Interviewer: The target is a bacterial ferredoxin: MAFVVAEPCIKCKYTDCVEVCPVDCFHEGPNFLVIDPDECIDCTLCEPECPVTAIFREEELPEKWEHYTELNADLSQDWPVITEQKDPPPDADEWAEVEEKYEHLER

The starting antibody Fv, numbered sequentially along each chain, is: VH: QITLKESGPTLVKPTQTLTLTCTFSGFSLATDVIMVSWIRQPPGKALEWLALIFDKKVLLNNPSLKSRLTVTKDTSKNQVVLTMTNMDPVDTATYYCARWAGGGYYDYWGQGTLVTVSS VL: DIQMTQSPSSLSTSVGDRVTITCRASQGIYSRLAWYQQKPGKAPKLLIYEASTLQSGVASRFSGSGSGTDFTFTISSLQPEDVATYFCQQERGYSATFGQGTKLEIK

Backbone model:
Amino acid sequence: MAFVVAEPCIKCKYTDCVEVCPVDCFHEGPNFLVIDPDECIDCTLCEPECPVTAIFREEELPEKWEHYTELNADLSQDWPVITEQKDPPPDADEWAEVEEKYEHLER
Amino acid sequence: QITLKESGPTLVKPTQTLTLTCTFSGFSLATDVIMVSWIRQPPGKALEWLALIFDKKVLLNNPSLKSRLTVTKDTSKNQVVLTMTNMDPVDTATYYCARWAGGGYYDYWGQGTLVTVSS
Amino acid sequence: DIQMTQSPSSLSTSVGDRVTITCRASQGIYSRLAWYQQKPGKAPKLLIYEASTLQSGVASRFSGSGSGTDFTFTISSLQPEDVATYFCQQERGYSATFGQGTKLEIK
């Protein structure tokens, strides 16, 4: 089982989680992060580091976000690896408490 | 076979600095992804997590201990070193190093070393 | 921090008896709980992780259950070699917290 980046990360992309990943399994898109499930070692370190609580263990993922499991797997194959924390998008804080952000995902 | 072993002094005086070494065998700090914690147990009391080291990062127990703890890694010697300054009798405990397994639990522990802080 | 409260603090029972120990977390930890056995003068030994998964090489008389905040550890039939102190540990964060322990003795 692996960890999954879910909807709260969209438009926020704080990247705090990247700094604690021992295997560099995060991949970045324009406004979202994903975890490569084949590289993740289930160490749990990234979960508490997310300011918007966007990271979940796959089996603990809320039902409304179950489709993010496959999305993470698919996008991690296309998106480049990110190994160091970066500044979030300038408007990240404006989106931090916004719900239903899937339509805002940039591929 | 994976083993961890703590070494260092068993008696220190108040205000002195404690240095403990955890030596590993059965895996390599230079090539393997290894996460290691220092955990202590005062006599008759619960285990208390002190620090976790992985890669070049260290996470420390907050906040009463943070200023007193330093953890470093020596990959050439396959060792992790804990330094704790300004020791006090309340720091008397058995000190363990333990491997953080995937999922947040500790699957391999050293035998522990009792450190007594007394004048 | 997530506090772990363990009950009872000590227990004396007979060989062959069923033993039940409980652990309560101060906030939800899903099924992220480990159980350890510690004999006098020895390091803890991992018995159970993820609330109910038996560690390799551990006897099948040991079991765990629960999720959320309430967890139970069971020895189905107490053996003489099971005399020890038993601890729970929350697995949700890197700042592990442990129960105070239950000392198990044979009458």

Designer: All structures and binding effects here are computed, and none is measured.

Interviewer: What does heavy M35I+G103Y with light Y30E+R32Y do?

Designer: Originally, heavy M35 touches target C43, heavy G103 hydrogen-bonds to target D42, light Y30 touches target E60, and light R32 forms salt bridges with target E47 and E60. Predicted binding is reduced, with no reliable pose. Removing a positive charge and adding a negative one near those glutamates may contribute.

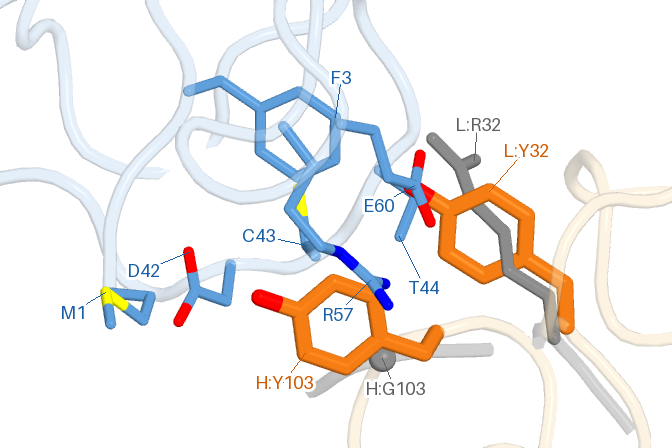
Heavy G103Y and light R32Y overlaid on the earlier pose near target D42 and E60, with old side chains gray, new ones orange and target residues blue. In every panel, a dashed line is a polar contact in that particular model; the description keeps to bonds found in a majority of the models.

Interviewer: And heavy G103S?

Designer: The glycine bonds backbone to backbone with target D42. Predicted binding is essentially unchanged, so the start remains the running best. Serine hydrogen-bonds to target R57 instead, perhaps an even trade.

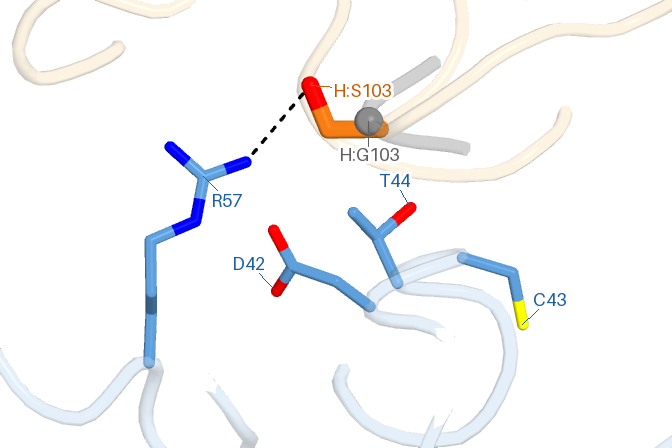
Heavy G103S beside target D42 and R57.

Interviewer: What about heavy V58T+G102F?

Designer: Heavy V58 has no stable contact, and heavy G102 grazes target I41, D42 and C43. Predicted binding stays about level, and neither mutation is kept. Phenylalanine rests against target I41 and C43, and heavy M35 gains target L45, but heavy V33 loses target V23, possibly cancelling the benefit.

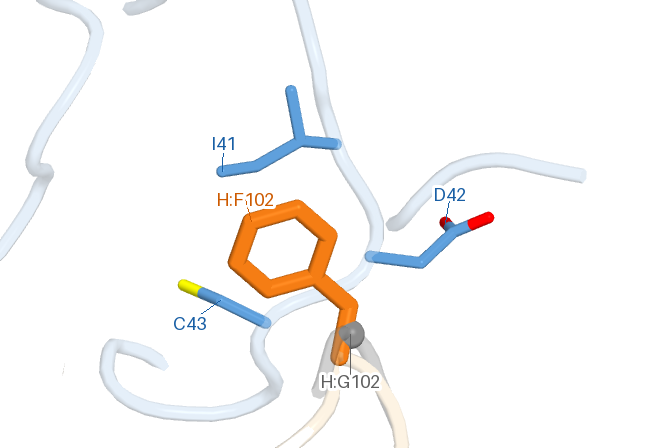
Heavy G102F with target I41, D42 and C43.

Interviewer: How does light R32L+R92L fare?

Designer: Light R32 pairs with target E47 and E60, while light R92 just reaches target E47. This is a far poorer predicted binder, with no dependable pose. Leucine cannot form salt bridges, so this acidic patch probably loses its charged partners.

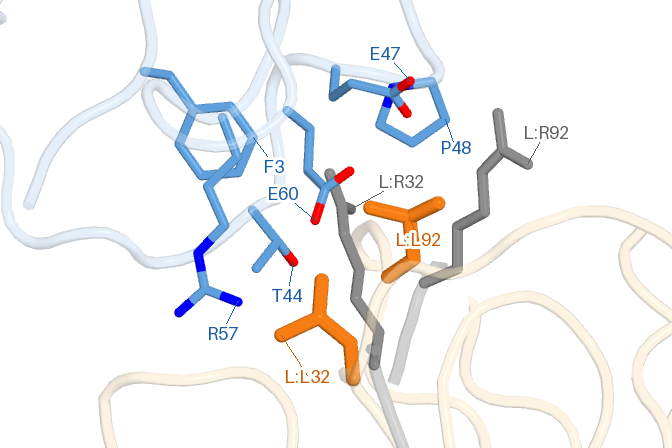
Light R32L+R92L near target E47 and E60.

Interviewer: And heavy F54T with light E91A?

Designer: Heavy F54 lies against target V20 and L45, and light E91 skims target T44. Predicted binding is improved, making this the running best. Threonine retains target L45, and heavy K56 gains hydrogen bonds to the backbone of target V18 and C21. The smaller side chain may let the loop settle closer, though removing a glutamate near an acidic target could also help.

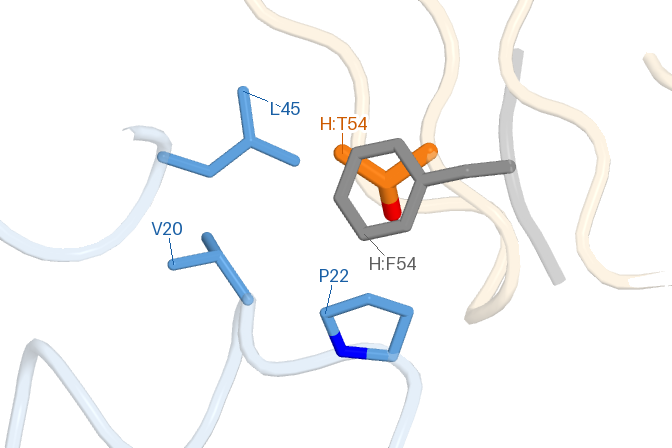
Heavy F54T with target V20, P22 and L45.

Interviewer: What happens with heavy K56L+W100M?

Designer: Heavy K56 bonds to the backbone of target V18, C21 and T83 and pairs with target D24. Heavy W100 hydrogen-bonds to the backbone of target C43 and touches target L45. The mutant is a poorer predicted binder. Both replacements only brush the target, so the lost polar contacts are a likely cause, though this pair cannot apportion blame.

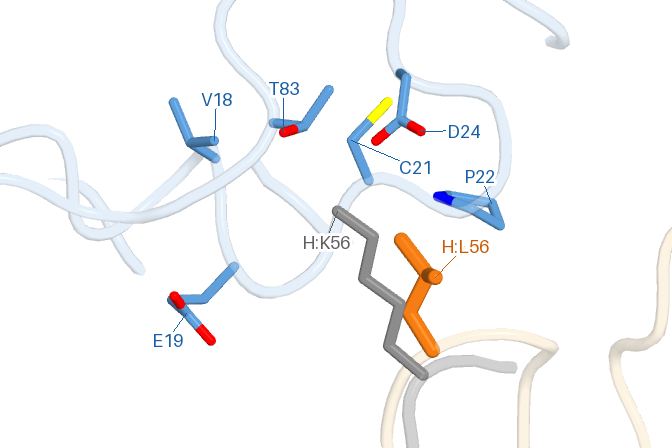
Heavy K56L among target V18, C21, D24 and T83.

Interviewer: And heavy K56M alone?

Designer: It replaces the same lysine, with its backbone bonds and salt bridge. Predicted binding is greatly reduced. Methionine finds no lasting contact, suggesting that the site needs lysine's charged amino group and that length alone is insufficient.

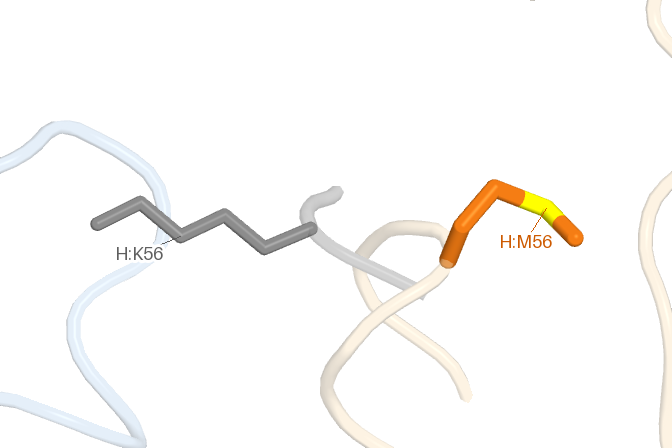
Heavy K56M, with the old binder overlaid on the new pose and no target residue near enough to draw.

Interviewer: What does heavy T54G do?

Designer: The threonine sits against target L45. With glycine, predicted binding is reduced. That contact disappears, as does the bond from heavy K56 to target C21. A side chain here may help steady the loop.

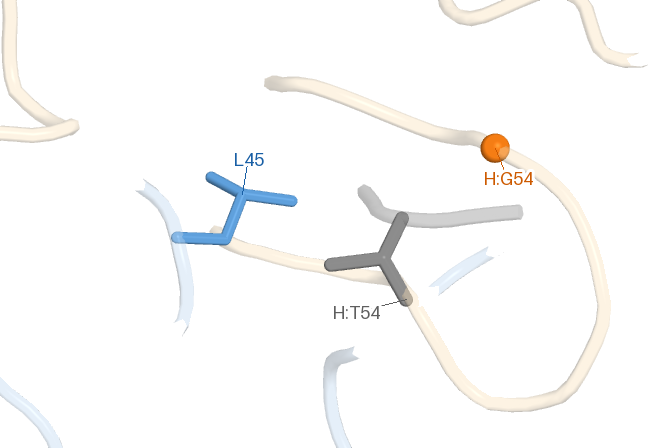
Heavy T54G beside target L45.

Interviewer: How about heavy V33I+M35D?

Designer: Both original residues touch target P22, and heavy M35 also meets target L45. Predicted binding is sharply reduced, and the pose is uncertain. Placing aspartate's charge against a nonpolar patch is probably costly, although the larger isoleucine could also interfere.

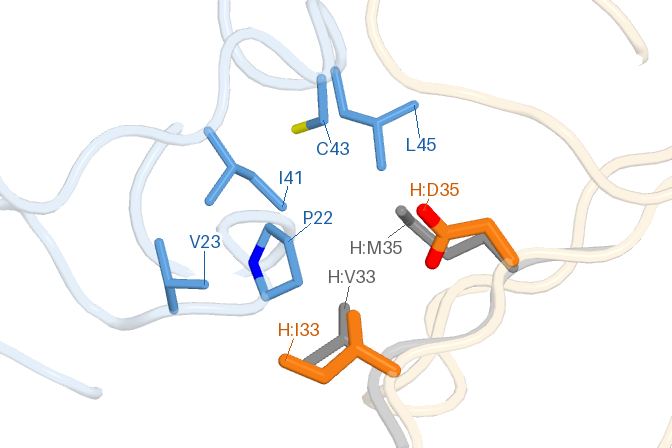
Heavy V33I+M35D overlaid on the earlier pose near target P22, C43 and L45.

Interviewer: And heavy D55M with light R32T?

Designer: Heavy D55 contacts target P22, and light R32 bridges target E47 and E60. The result is a much poorer predicted binder that cannot be placed confidently. I suspect the lost arginine, since threonine is short and neutral, but neither mutation is isolated.

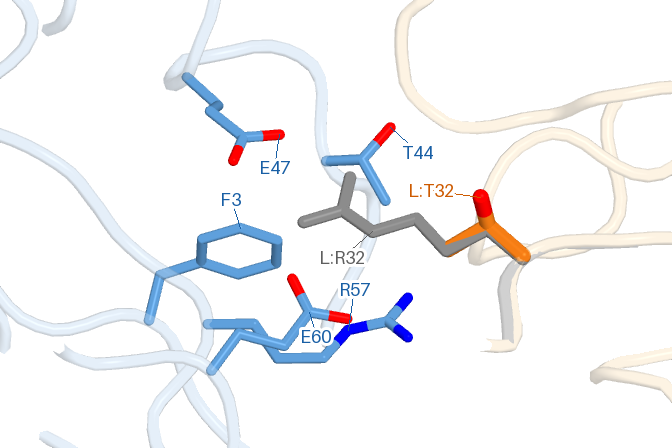
Light R32T overlaid on the earlier pose near target E47 and E60.

Interviewer: What about heavy W100M alone?

Designer: Tryptophan lies against target C43 and L45 and bonds to the cysteine's backbone. Predicted binding is improved, and this becomes the running best. Methionine keeps the target C43 contact without the hydrogen bond, while heavy M35 shifts from target P22 and L45 to I41. A flexible chain may fit better, though the contacts do not clearly explain the gain. This points to heavy K56L as the liability in the earlier pair.

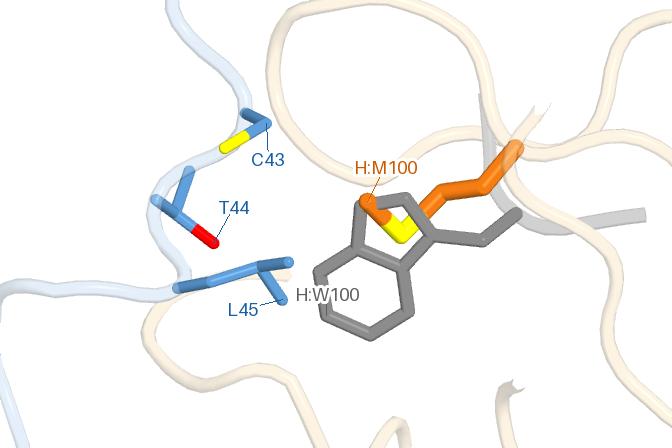
Heavy W100M with target C43, T44 and L45.

Interviewer: How does heavy K56R+G103R+G104D with light A91V fare?

Designer: Heavy K56 holds target V18, D24 and T83, heavy G103 bonds to target D42, heavy G104 grazes target T44, and light A91 has no stable contact. Predicted binding is strongly reduced, with no trustworthy pose. Arginine may not fit the lysine's site, or replacing the glycines may distort their loop.

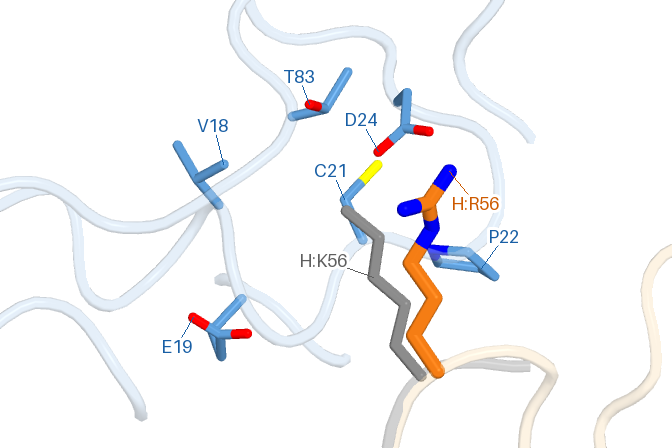
Heavy K56R overlaid on the earlier pose near target V18, D24 and T83.

Interviewer: And heavy V36I+D55I with light A91G+G93Y?

Designer: Heavy D55 only brushes target P22, and the others lack lasting contacts. This is a better predicted binder and the new running best. Heavy I55 rests on target P22 and light Y93 on target P48, while light R92 gains a salt bridge with target E47. Heavy I36 has no stable contact, and light G91 skims target T44. Covering the nonpolar proline rings plausibly helps, but no single mutation can be credited.

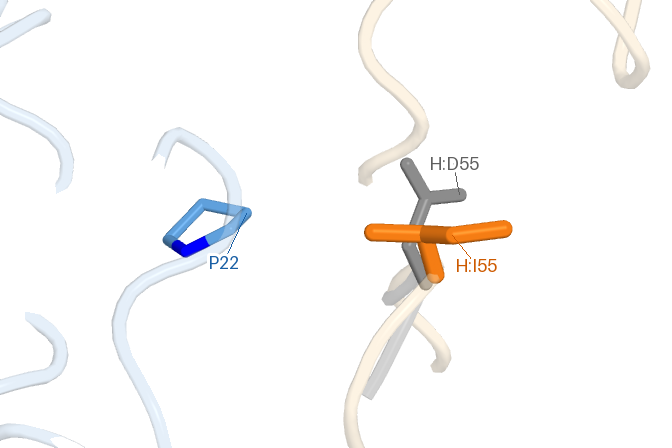
Heavy D55I beside target P22.

Interviewer: What does heavy T54M do?

Designer: The threonine now lightly touches target P22 and L45. Predicted binding is greatly reduced. Methionine presses against both, but heavy K56 loses its bonds to target V18 and T83, and heavy K57 takes them over. The extra bulk may push the loop out of register.

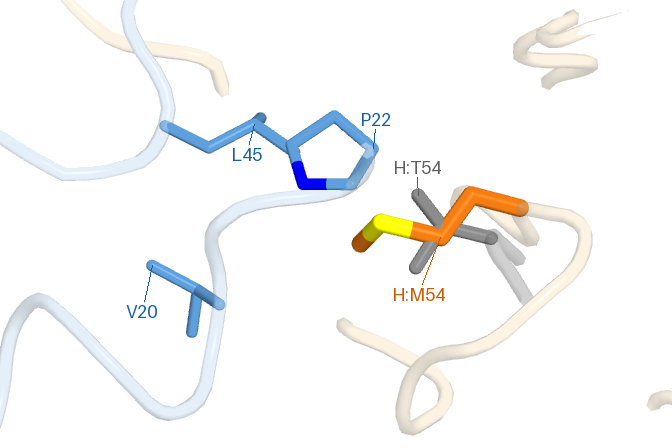
Heavy T54M with target V20, P22 and L45.

Interviewer: And heavy G103S with light R32H?

Designer: Heavy G103 bonds to target D42, and light R32 pairs with target E47 and E60. This mutant is a far poorer predicted binder. Histidine hydrogen-bonds to target R57 and E59, but the arginine's salt bridges vanish, along with that between light E50 and target R57. Heavy G103S was neutral in the starting design, so light R32H is the likelier cause.

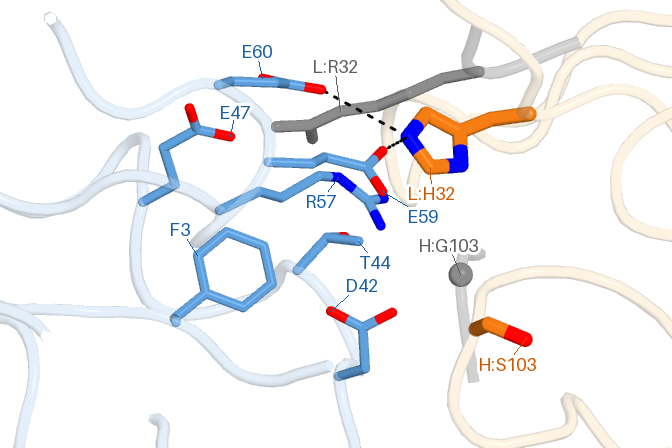
Light R32H and heavy G103S near target D42, E47, R57, E59 and E60.

Interviewer: Which design is best overall?

Designer: The one carrying heavy V36I+F54T+D55I+W100M and light E91G+G93Y, a far better predicted binder than the start, with a confidently modeled interface: VH: QITLKESGPTLVKPTQTLTLTCTFSGFSLATDVIMISWIRQPPGKALEWLALITIKKVLLNNPSLKSRLTVTKDTSKNQVVLTMTNMDPVDTATYYCARMAGGGYYDYWGQGTLVTVSS VL: DIQMTQSPSSLSTSVGDRVTITCRASQGIYSRLAWYQQKPGKAPKLLIYEASTLQSGVASRFSGSGSGTDFTFTISSLQPEDVATYFCQQGRYYSATFGQGTKLEIK

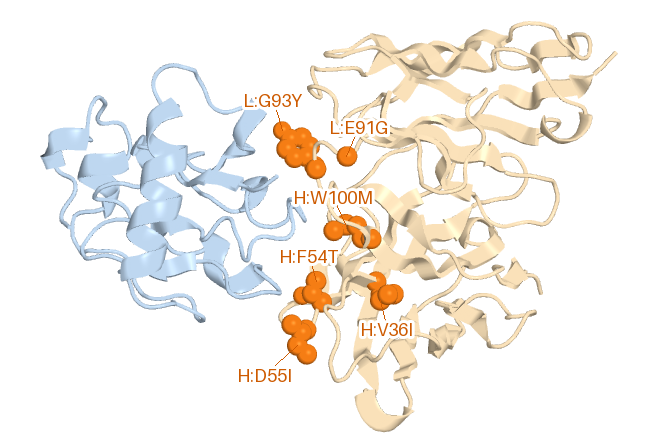
The final complex, with the target pale blue, the binder pale orange and side chains differing from the start as orange spheres.

Interviewer: What does this target want from a binder?

Designer: The predictions favor positive anchors flanking a nonpolar patch. Lysine at heavy 56 engages target D24 and nearby backbone, while arginines at light 32 and 92 meet the acidic patch of target E47 and E60. Light E50 pairs with target R57.

For packing, the best design uses methionines at heavy 35 and 100 against target C43, leucines at heavy 52 and 59 against target L45, isoleucine at heavy 55 against target P22, and tyrosines at light 93 and 94 against target P48. Heavy 54 appears to need a modest side chain such as threonine, with both glycine and methionine disfavored. The predictions argue against neutralizing the anchors and, less certainly, against putting charge into the nonpolar patch or large residues at heavy 103.